# Nanobody interface with the SecDF P1 head subdomain

The target was the SecDF P1 head subdomain domain-containing protein from Azorhizobium oxalatiphilum.

Target sequence: MILPGLLCALTLMTAPARADTVSLAAAKAVALKDPYSGRPAVTVQLTAESRHDLAALTQAHVGGQVEVRVRGRVLVTLAVRDPITSGTFSVAGLSPEEAETLAAELGAGALIEVKTLPPGH

Starting nanobody, numbered sequentially along the chain: QVQLVESGGGLVQAGGSLRLSCAASGFTFRIDIMAWYRQAPGKEREWVAAINVGSGDTRYADSVKGRFTISRDNAKNTVYLQMNSLKPEDTAVYYCNVEIDLSPTFPLIYWGQGTQVTVSA

The two are predicted to dock like this:
């Protein structure tokens, strides 16, 4: 059955883009010891496209929260106070083995999933 | 609106000195760490020095200890790298970065565009 009322979908096209989840690709992911703290971390540089996607998602959801996941594992939940435009971030609080594993997963093409959360309901 | 602007690079003879500056502006979050990195032609970017904005604690790569000093002007959100006893091996593009602590396990990293330092024999 084909919905001839795709005209209703046209009205949905004028709503804010549904960006409650974006998938981000890493251009580079490096496990390292943070030079200041000496603790394990993974530094992630997003592809140019993913940097734009993250900035757009966070700009549309200032005042809300986002959940960041890799391969189903939640890395962090963040309050969005400003758009995130850097394209580079670090994942800390890892064991050396966890950092190596995460860097390898991202280097092999695992996506970073960022999901918006409803306001504290 | 977030900006990091490096300055102070140039051409200098071996044994000479330069002072780099990095001014941070447009940040609404507290900056946690400010650091200098460098990248020589054909090499990976390497860490040089870092300062904790709150505590004032400093750290240095072994290759620059005793020759380079990082400092901060808290009123201007500016860090300096005083480079003394320069060697041809110090020739590189020098990059400033800042870490924004949105979460203890997920710092954001912003990079400057870099300033060229060339040390002639």
């Amino acid at each position: 059955m084909i919905l001839p009322g795709l005209l209703c979908a046209l009205t949905l096209m004028t709503a804010p883009a549904r960006a409650d989840t974006v998938s981000l690709a890493a251009a580079k992911a490096v496990a390292l010891k943070d030079p200041y703290s000496g603790r394990p971390a993974v530094t992630v540089q997003l592809t140019a496209e993913s940097r734009h996607d993250l900035a757009a998602l966070t700009q549309a959801h200032v005042g809300g929260q986002v959940e960041v996941r890799v391969r189903g594992r939640v890395l962090v939940t963040l309050a969005v106070r400003d758009p995130i435009t850097s394209g580079t971030f670090s994942v800390a609080g890892l064991s050396p083995e966890e950092a190596e594993t995460l860097a390898a997963e991202l280097g092999a093409g695992a996506l970073i999933e960022v999901k918006t959360l409803p306001p504290g309901h | 609106q977030v900006q990091l602007v490096e300055s102070g690079g140039g051409l200098v003879q071996a044994g000479g000195s330069l002072r780099l500056s990095c001014a941070a502006s447009g940040f609404t979050f507290r900056i946690d760490i400010m650091a200098w990195y460098r990248q020589a032609p054909g090499k990976e970017r390497e860490w040089v020095a870092a300062i904790n904005v709150g505590s004032g604690d400093t750290r240095y790569a072994d290759s620059v200890k005793g020759r380079f000093t990082i400092s901060r002007d808290n009123a201007k959100n500016t860090v300096y790298l005083q480079m003394n006893s320069l060697k041809p091996e110090d020739t590189a593009v020098y990059y400033c970065n800042v870490e924004i602590d949105l979460s203890p396990t997920f710092p954001l990293i912003y990079w400057g565009q870099g300033t060229q330092v060339t040390v002639s024999a």

However plausible they look, all structures and binding effects here were computed rather than measured.

## CDR3 and its neighbouring loops

The first candidate, T105R, left predicted affinity about the same. Thr105, in the binder's CDR3, lay against target Ala92 and shared a backbone hydrogen bond with it. Arginine lost the side-chain contact but kept the bond, suggesting that the main chain mattered more here. The starting sequence remained the working design.

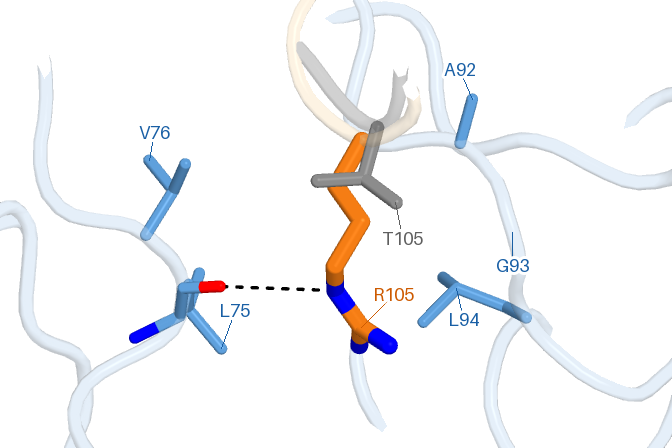
T105R near target Val76, Ala92 and Gly93, with the old side chain in gray, the new one in orange and target residues in blue. In every panel, a dashed line is a polar contact in that particular model; the text counts only contacts that most of the models share.

D57T+T105D+F106L caused a large decrease in predicted affinity. In the working design, Asp57 of CDR2 only grazed target Tyr36, whereas Phe106 of CDR3 covered a hydrophobic patch of target Val68, Val76, Leu78, Phe89 and Val91. A smaller leucine there, or a new charge at 105, could have been costly. The candidate could not be placed reliably on the target, so the cause stayed open.

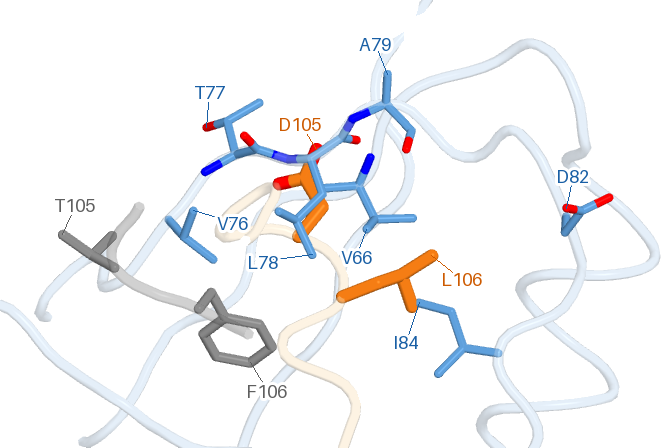
F106L and T105D, overlaid on the earlier design's pose, near target Val76, Leu78 and Ile84.

With E99I+S103Q+L108E, all in CDR3, predicted affinity decreased. Binder Glu99 had sat close to the like-charged target Asp34, Ser103 had brushed target Val76 and Leu78, and Leu108 had rested on target Ile84. Putting glutamate beside that isoleucine may have outweighed any relief of repulsion at 99, but no dependable binding geometry emerged to test the idea.

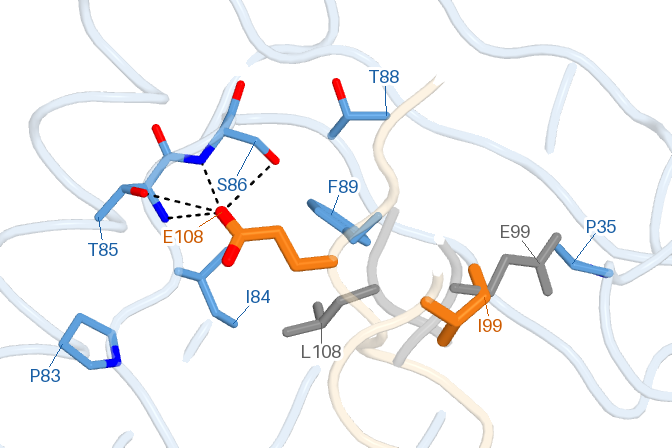
L108E and E99I with target Pro35, Ile84, Ser86 and Phe89.

N52A+T105I+I109V decreased predicted affinity sharply. Asn52 of CDR2 had touched target Tyr36. Ile109 of CDR3 had lain against target Thr88 and Phe89, with its backbone hydrogen-bonded to Ser86 and Thr88. Alanine and valine shortened these side chains, while isoleucine made 105 more hydrophobic. The modelled placement was again uncertain, and no single swap could be blamed.

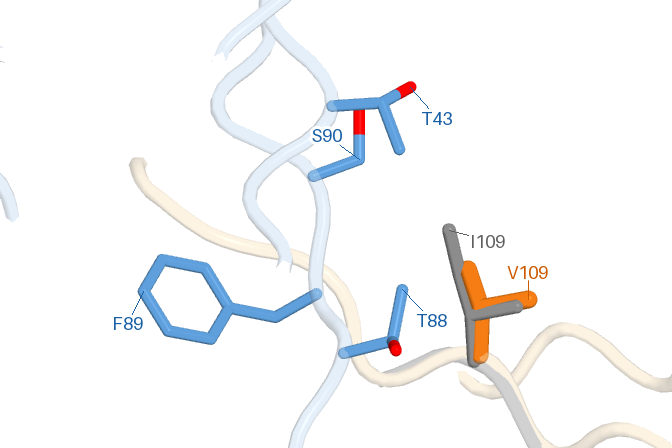
I109V, overlaid on the earlier design's pose, beside target Thr43, Thr88, Phe89 and Ser90.

F106Y alone produced a large decrease in predicted affinity. Tyrosine added only a hydroxyl to the binder ring that covered the hydrophobic patch, yet the complex could no longer be modelled with confidence. A plausible reading was that this nonpolar surface had little room for the group, or no good hydrogen-bond partner for it.

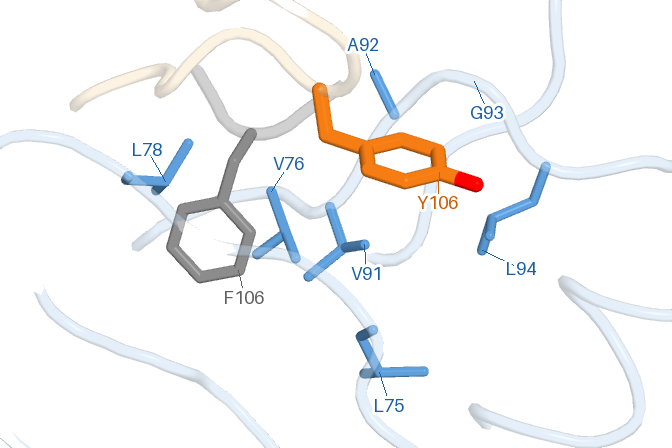
F106Y among target Val76, Leu78, Val91 and Leu94.

For I100K+T105N, predicted affinity increased, and this candidate became the working design. Neither isoleucine nor lysine at CDR3 position 100 touched the target consistently. Asn105 kept the backbone bond and contact with target Ala92 and also reached Gly93. Meanwhile, binder Thr28, Phe29 and Phe106 lost packing against target Asp82, Arg81 and Val68, respectively. These contacts did not clearly explain the gain.

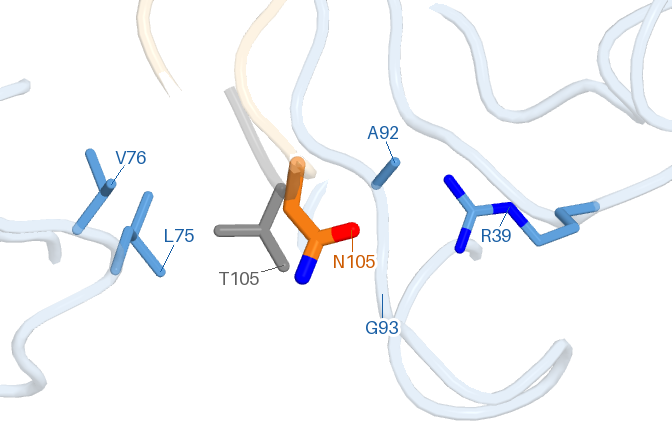
T105N near target Arg39, Ala92 and Gly93.

## The Asp34–Arg39 segment and the Thr88–Ala92 stretch

E99R increased predicted affinity and was carried forward. Where binder Glu99 had faced target Asp34 with the same charge, arginine formed a salt bridge and also leaned on target Tyr36. Turning repulsion into attraction was the likeliest reason for the gain.

The surrounding contacts shifted as well. Binder Ala50 met target Tyr36, Phe106 regained Val68, and Asn105 hydrogen-bonded to target Arg39. Asn105 left target Gly93, and binder Ile109 left Phe89.

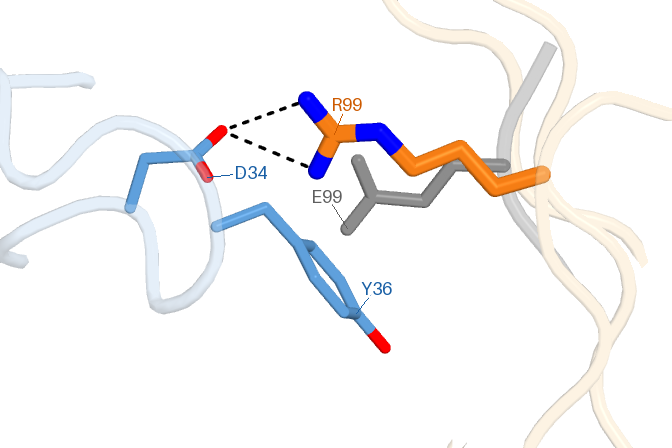
E99R beside target Asp34 and Tyr36.

Predicted affinity decreased with A50P+F106L. Proline at CDR2 position 50 touched target Tyr36 just as alanine had. Leu106 still reached target Val76, Leu78 and Phe89, but not Val68 or Val91. Poorer coverage by the smaller side chain would fit the result, although proline could also have strained the binder's backbone.

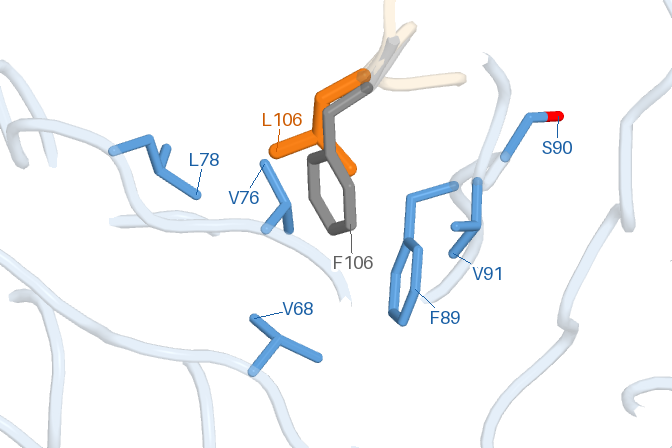
F106L against target Val68, Val76, Leu78, Phe89 and Val91.

N52T+P107Y+I109H brought a large increase in predicted affinity and became the working design. Pro107 of CDR3 had rested on target Ser90 and shared a backbone hydrogen bond with it. Tyrosine kept both interactions, extended onto Ala92 and hydrogen-bonded to target Arg39. His109 preserved the backbone bond and contact with target Thr88, recovered the contact with Phe89 and added a hydrogen bond to Ser90.

Both new rings thus offered packing surface and a polar group to a partly polar face of the target, without disturbing the backbone pairing. Thr52 only skimmed target Tyr36, which binder Ala50 and Arg99 no longer touched. The CDR3 swaps looked the likelier contributors, but this candidate did not separate them.

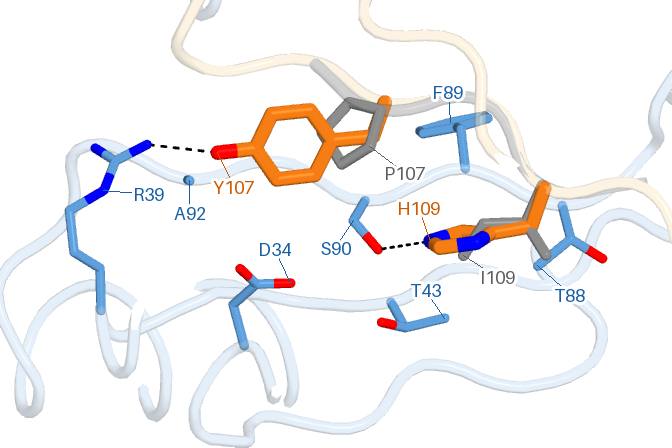
I109H and P107Y with target Arg39, Thr88, Phe89, Ser90 and Ala92.

## The hydrophobic patch around Val76 and Leu78

F106G decreased predicted affinity. Without a side chain, binder position 106 made only glancing contact with target Val76, Leu78 and Ser90. The patch that phenylalanine had covered was left largely bare, which pointed to the value of burying it.

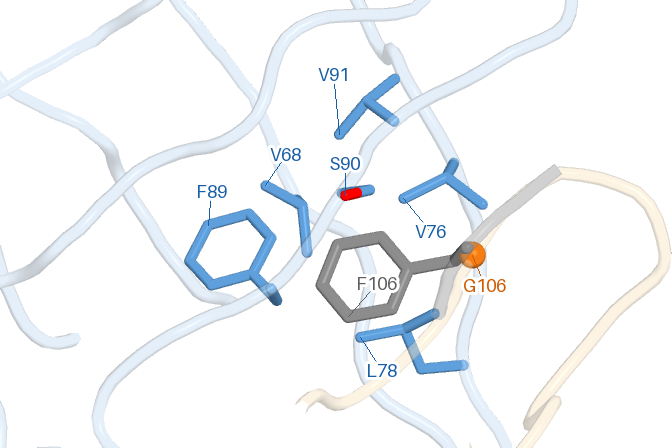
F106G over target Val68, Val76, Leu78, Phe89 and Val91.

Made in the current working design, F106Y also gave a decrease in predicted affinity. This time the complex could be interpreted: tyrosine contacted target Val76, Leu78, Phe89 and Val91 but missed Val68, and binder Leu102 lost target Ile84. The hydroxyl may have displaced the ring, so being aromatic was apparently not enough.

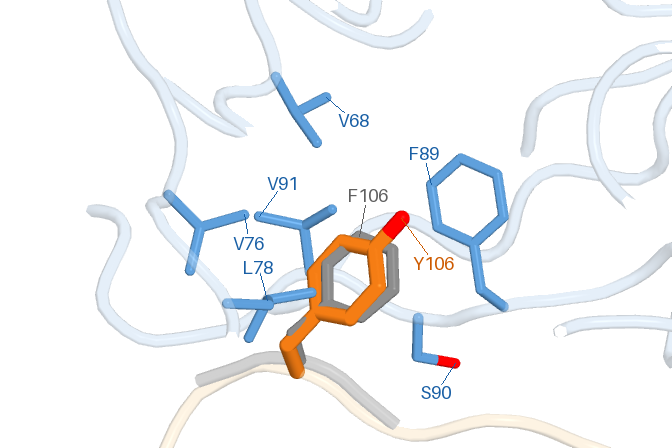
F106Y with target Val68, Val76, Leu78, Phe89 and Val91.

A large decrease in predicted affinity followed T52I+N105H+F106E. Glu106 touched only target Val76 and Leu78, bringing a charge to the nonpolar patch. His105 kept the backbone bond to target Ala92 and lay against Ala92 and Gly93, but lacked asparagine's hydrogen bond to Arg39. Ile52 made no lasting contact, binder Ala50 returned to target Tyr36, and binder Leu102 left Ile84. Glutamate was the most obvious suspect, though its share could not be isolated.

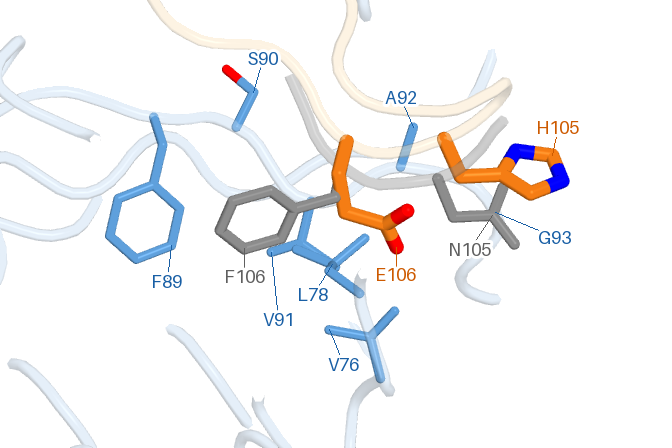
F106E and N105H near target Val76, Leu78, Val91, Ala92 and Gly93.

F29H+F106K decreased predicted affinity. In CDR1, histidine settled against target Arg81 and Asp82, where Phe29 had only brushed Asp82. Lys106, charged and flexible, reached just Val76 and Val91 of the target's patch.

Binder Trp47 and Ala50 gained contacts with target Tyr36, including a hydrogen bond from Trp47. However, the salt bridges from binder Glu44 to target Lys28 and from binder Arg99 to target Asp34 disappeared, as did the contact between binder Leu102 and target Ile84. Losing the ring may have shifted the whole nanobody, though the swap at 29 could have contributed.

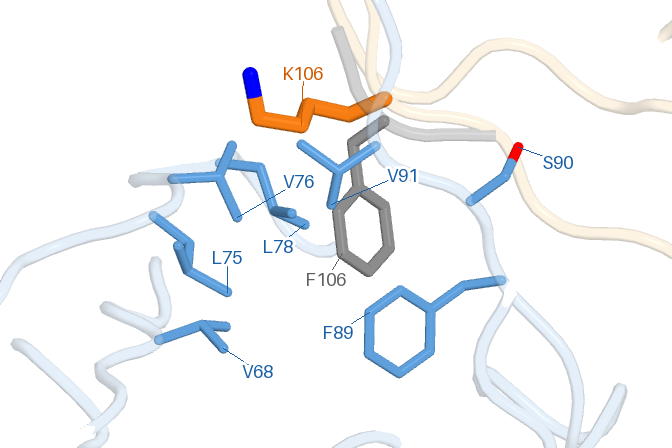
F106K among target Val68, Val76, Leu78, Phe89 and Val91.

## CDR3 on either side of Phe106

Predicted affinity was essentially unchanged by P104V, which was not carried forward. Proline and valine at this binder position both hydrogen-bonded to target Arg39 through the backbone. Neither side chain lay against the target, which probably explained the tolerance.

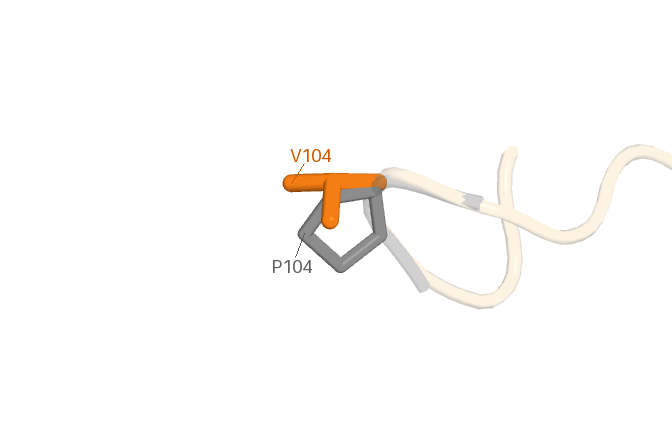
P104V, with no target residue close enough to be drawn.

With L102R, predicted affinity decreased. Binder Leu102 had nestled against target Leu78 and Ile84. Arginine kept Ile84, formed a salt bridge with target Asp82 and hydrogen-bonded to the backbones of Ala79 and Asp82. It gave up Leu78, however, and binder Phe106 lost target Val68. The new polar bonds, which would compete with water, apparently did not repay the lost hydrophobic contact.

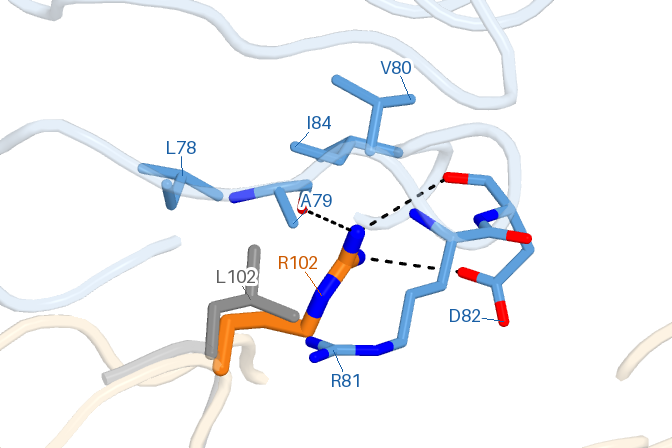
L102R near target Leu78, Ala79, Asp82 and Ile84.

H109I, which restored the starting residue, decreased predicted affinity. Isoleucine kept the backbone bond and contact with target Thr88, but lost histidine's contact with Phe89 and its hydrogen bond to Ser90. The salt bridge between binder Glu44 and target Lys28 also went. This single swap supported a contribution from His109 to the earlier predicted gain, without settling the roles of Thr52 and Tyr107.

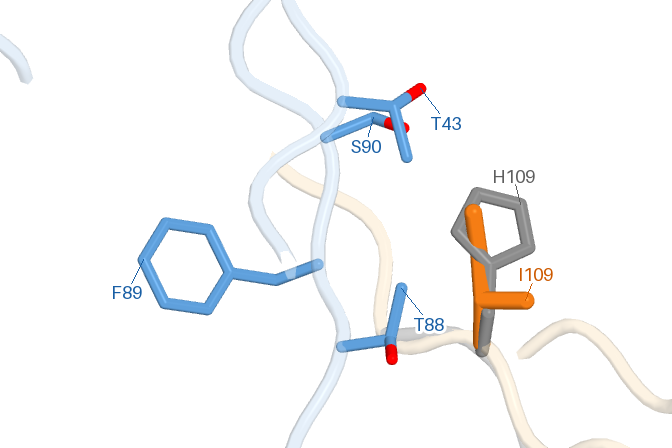
H109I beside target Thr43, Thr88, Phe89 and Ser90.

## The whole interface

The best design overall carried N52T+E99R+I100K+T105N+P107Y+I109H. Its predicted affinity showed a large increase over the start, and its interface was modelled with confidence.

Final sequence: QVQLVESGGGLVQAGGSLRLSCAASGFTFRIDIMAWYRQAPGKEREWVAAITVGSGDTRYADSVKGRFTISRDNAKNTVYLQMNSLKPEDTAVYYCNVRKDLSPNFYLHYWGQGTQVTVSA

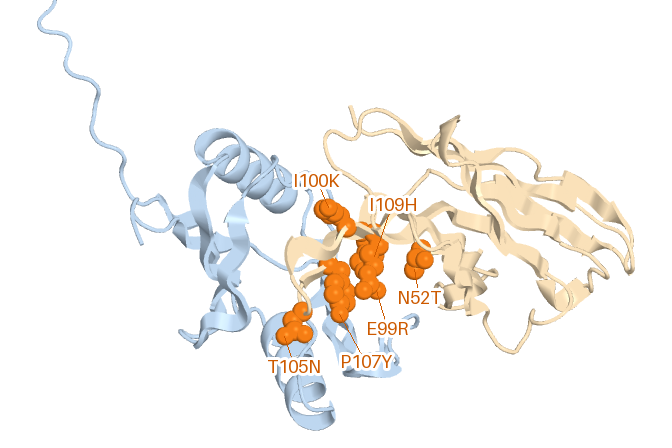
The final complex, with the target in pale blue, the binder in pale orange and the side chains that differ from the start as orange spheres.

The predictions favored a binder whose CDR3 paired its backbone at 105, 107 and 109 with target Ala92, Ser90 and Thr88. Next to this pairing, they favored phenylalanine at 106 to cover the hydrophobic patch, and leucine at 102 against target Leu78 and Ile84. Leu108 also met Ile84, though it was never changed alone.

The more polar surface suited a positive arginine at 99, opposite target Asp34, and a hydrogen-bonding histidine at 109, beside Ser90. Tyr107 and Asn105 both bonded to target Arg39, but each arrived with other swaps, as did Thr52 and Lys100. Position 104 tolerated valine. Outside CDR3, binder Thr28 and Glu44 met target Asp82 and Lys28, while Ile33, Trp47 and Arg59 held target Pro35 and Tyr36, all without being varied.

The predictions argued against an acidic residue facing target Asp34 and against trading hydrophobic contact at 102 for a salt bridge. Most consistently, they argued against replacing Phe106: every candidate with a smaller, hydroxyl-bearing or charged residue there had lower predicted affinity.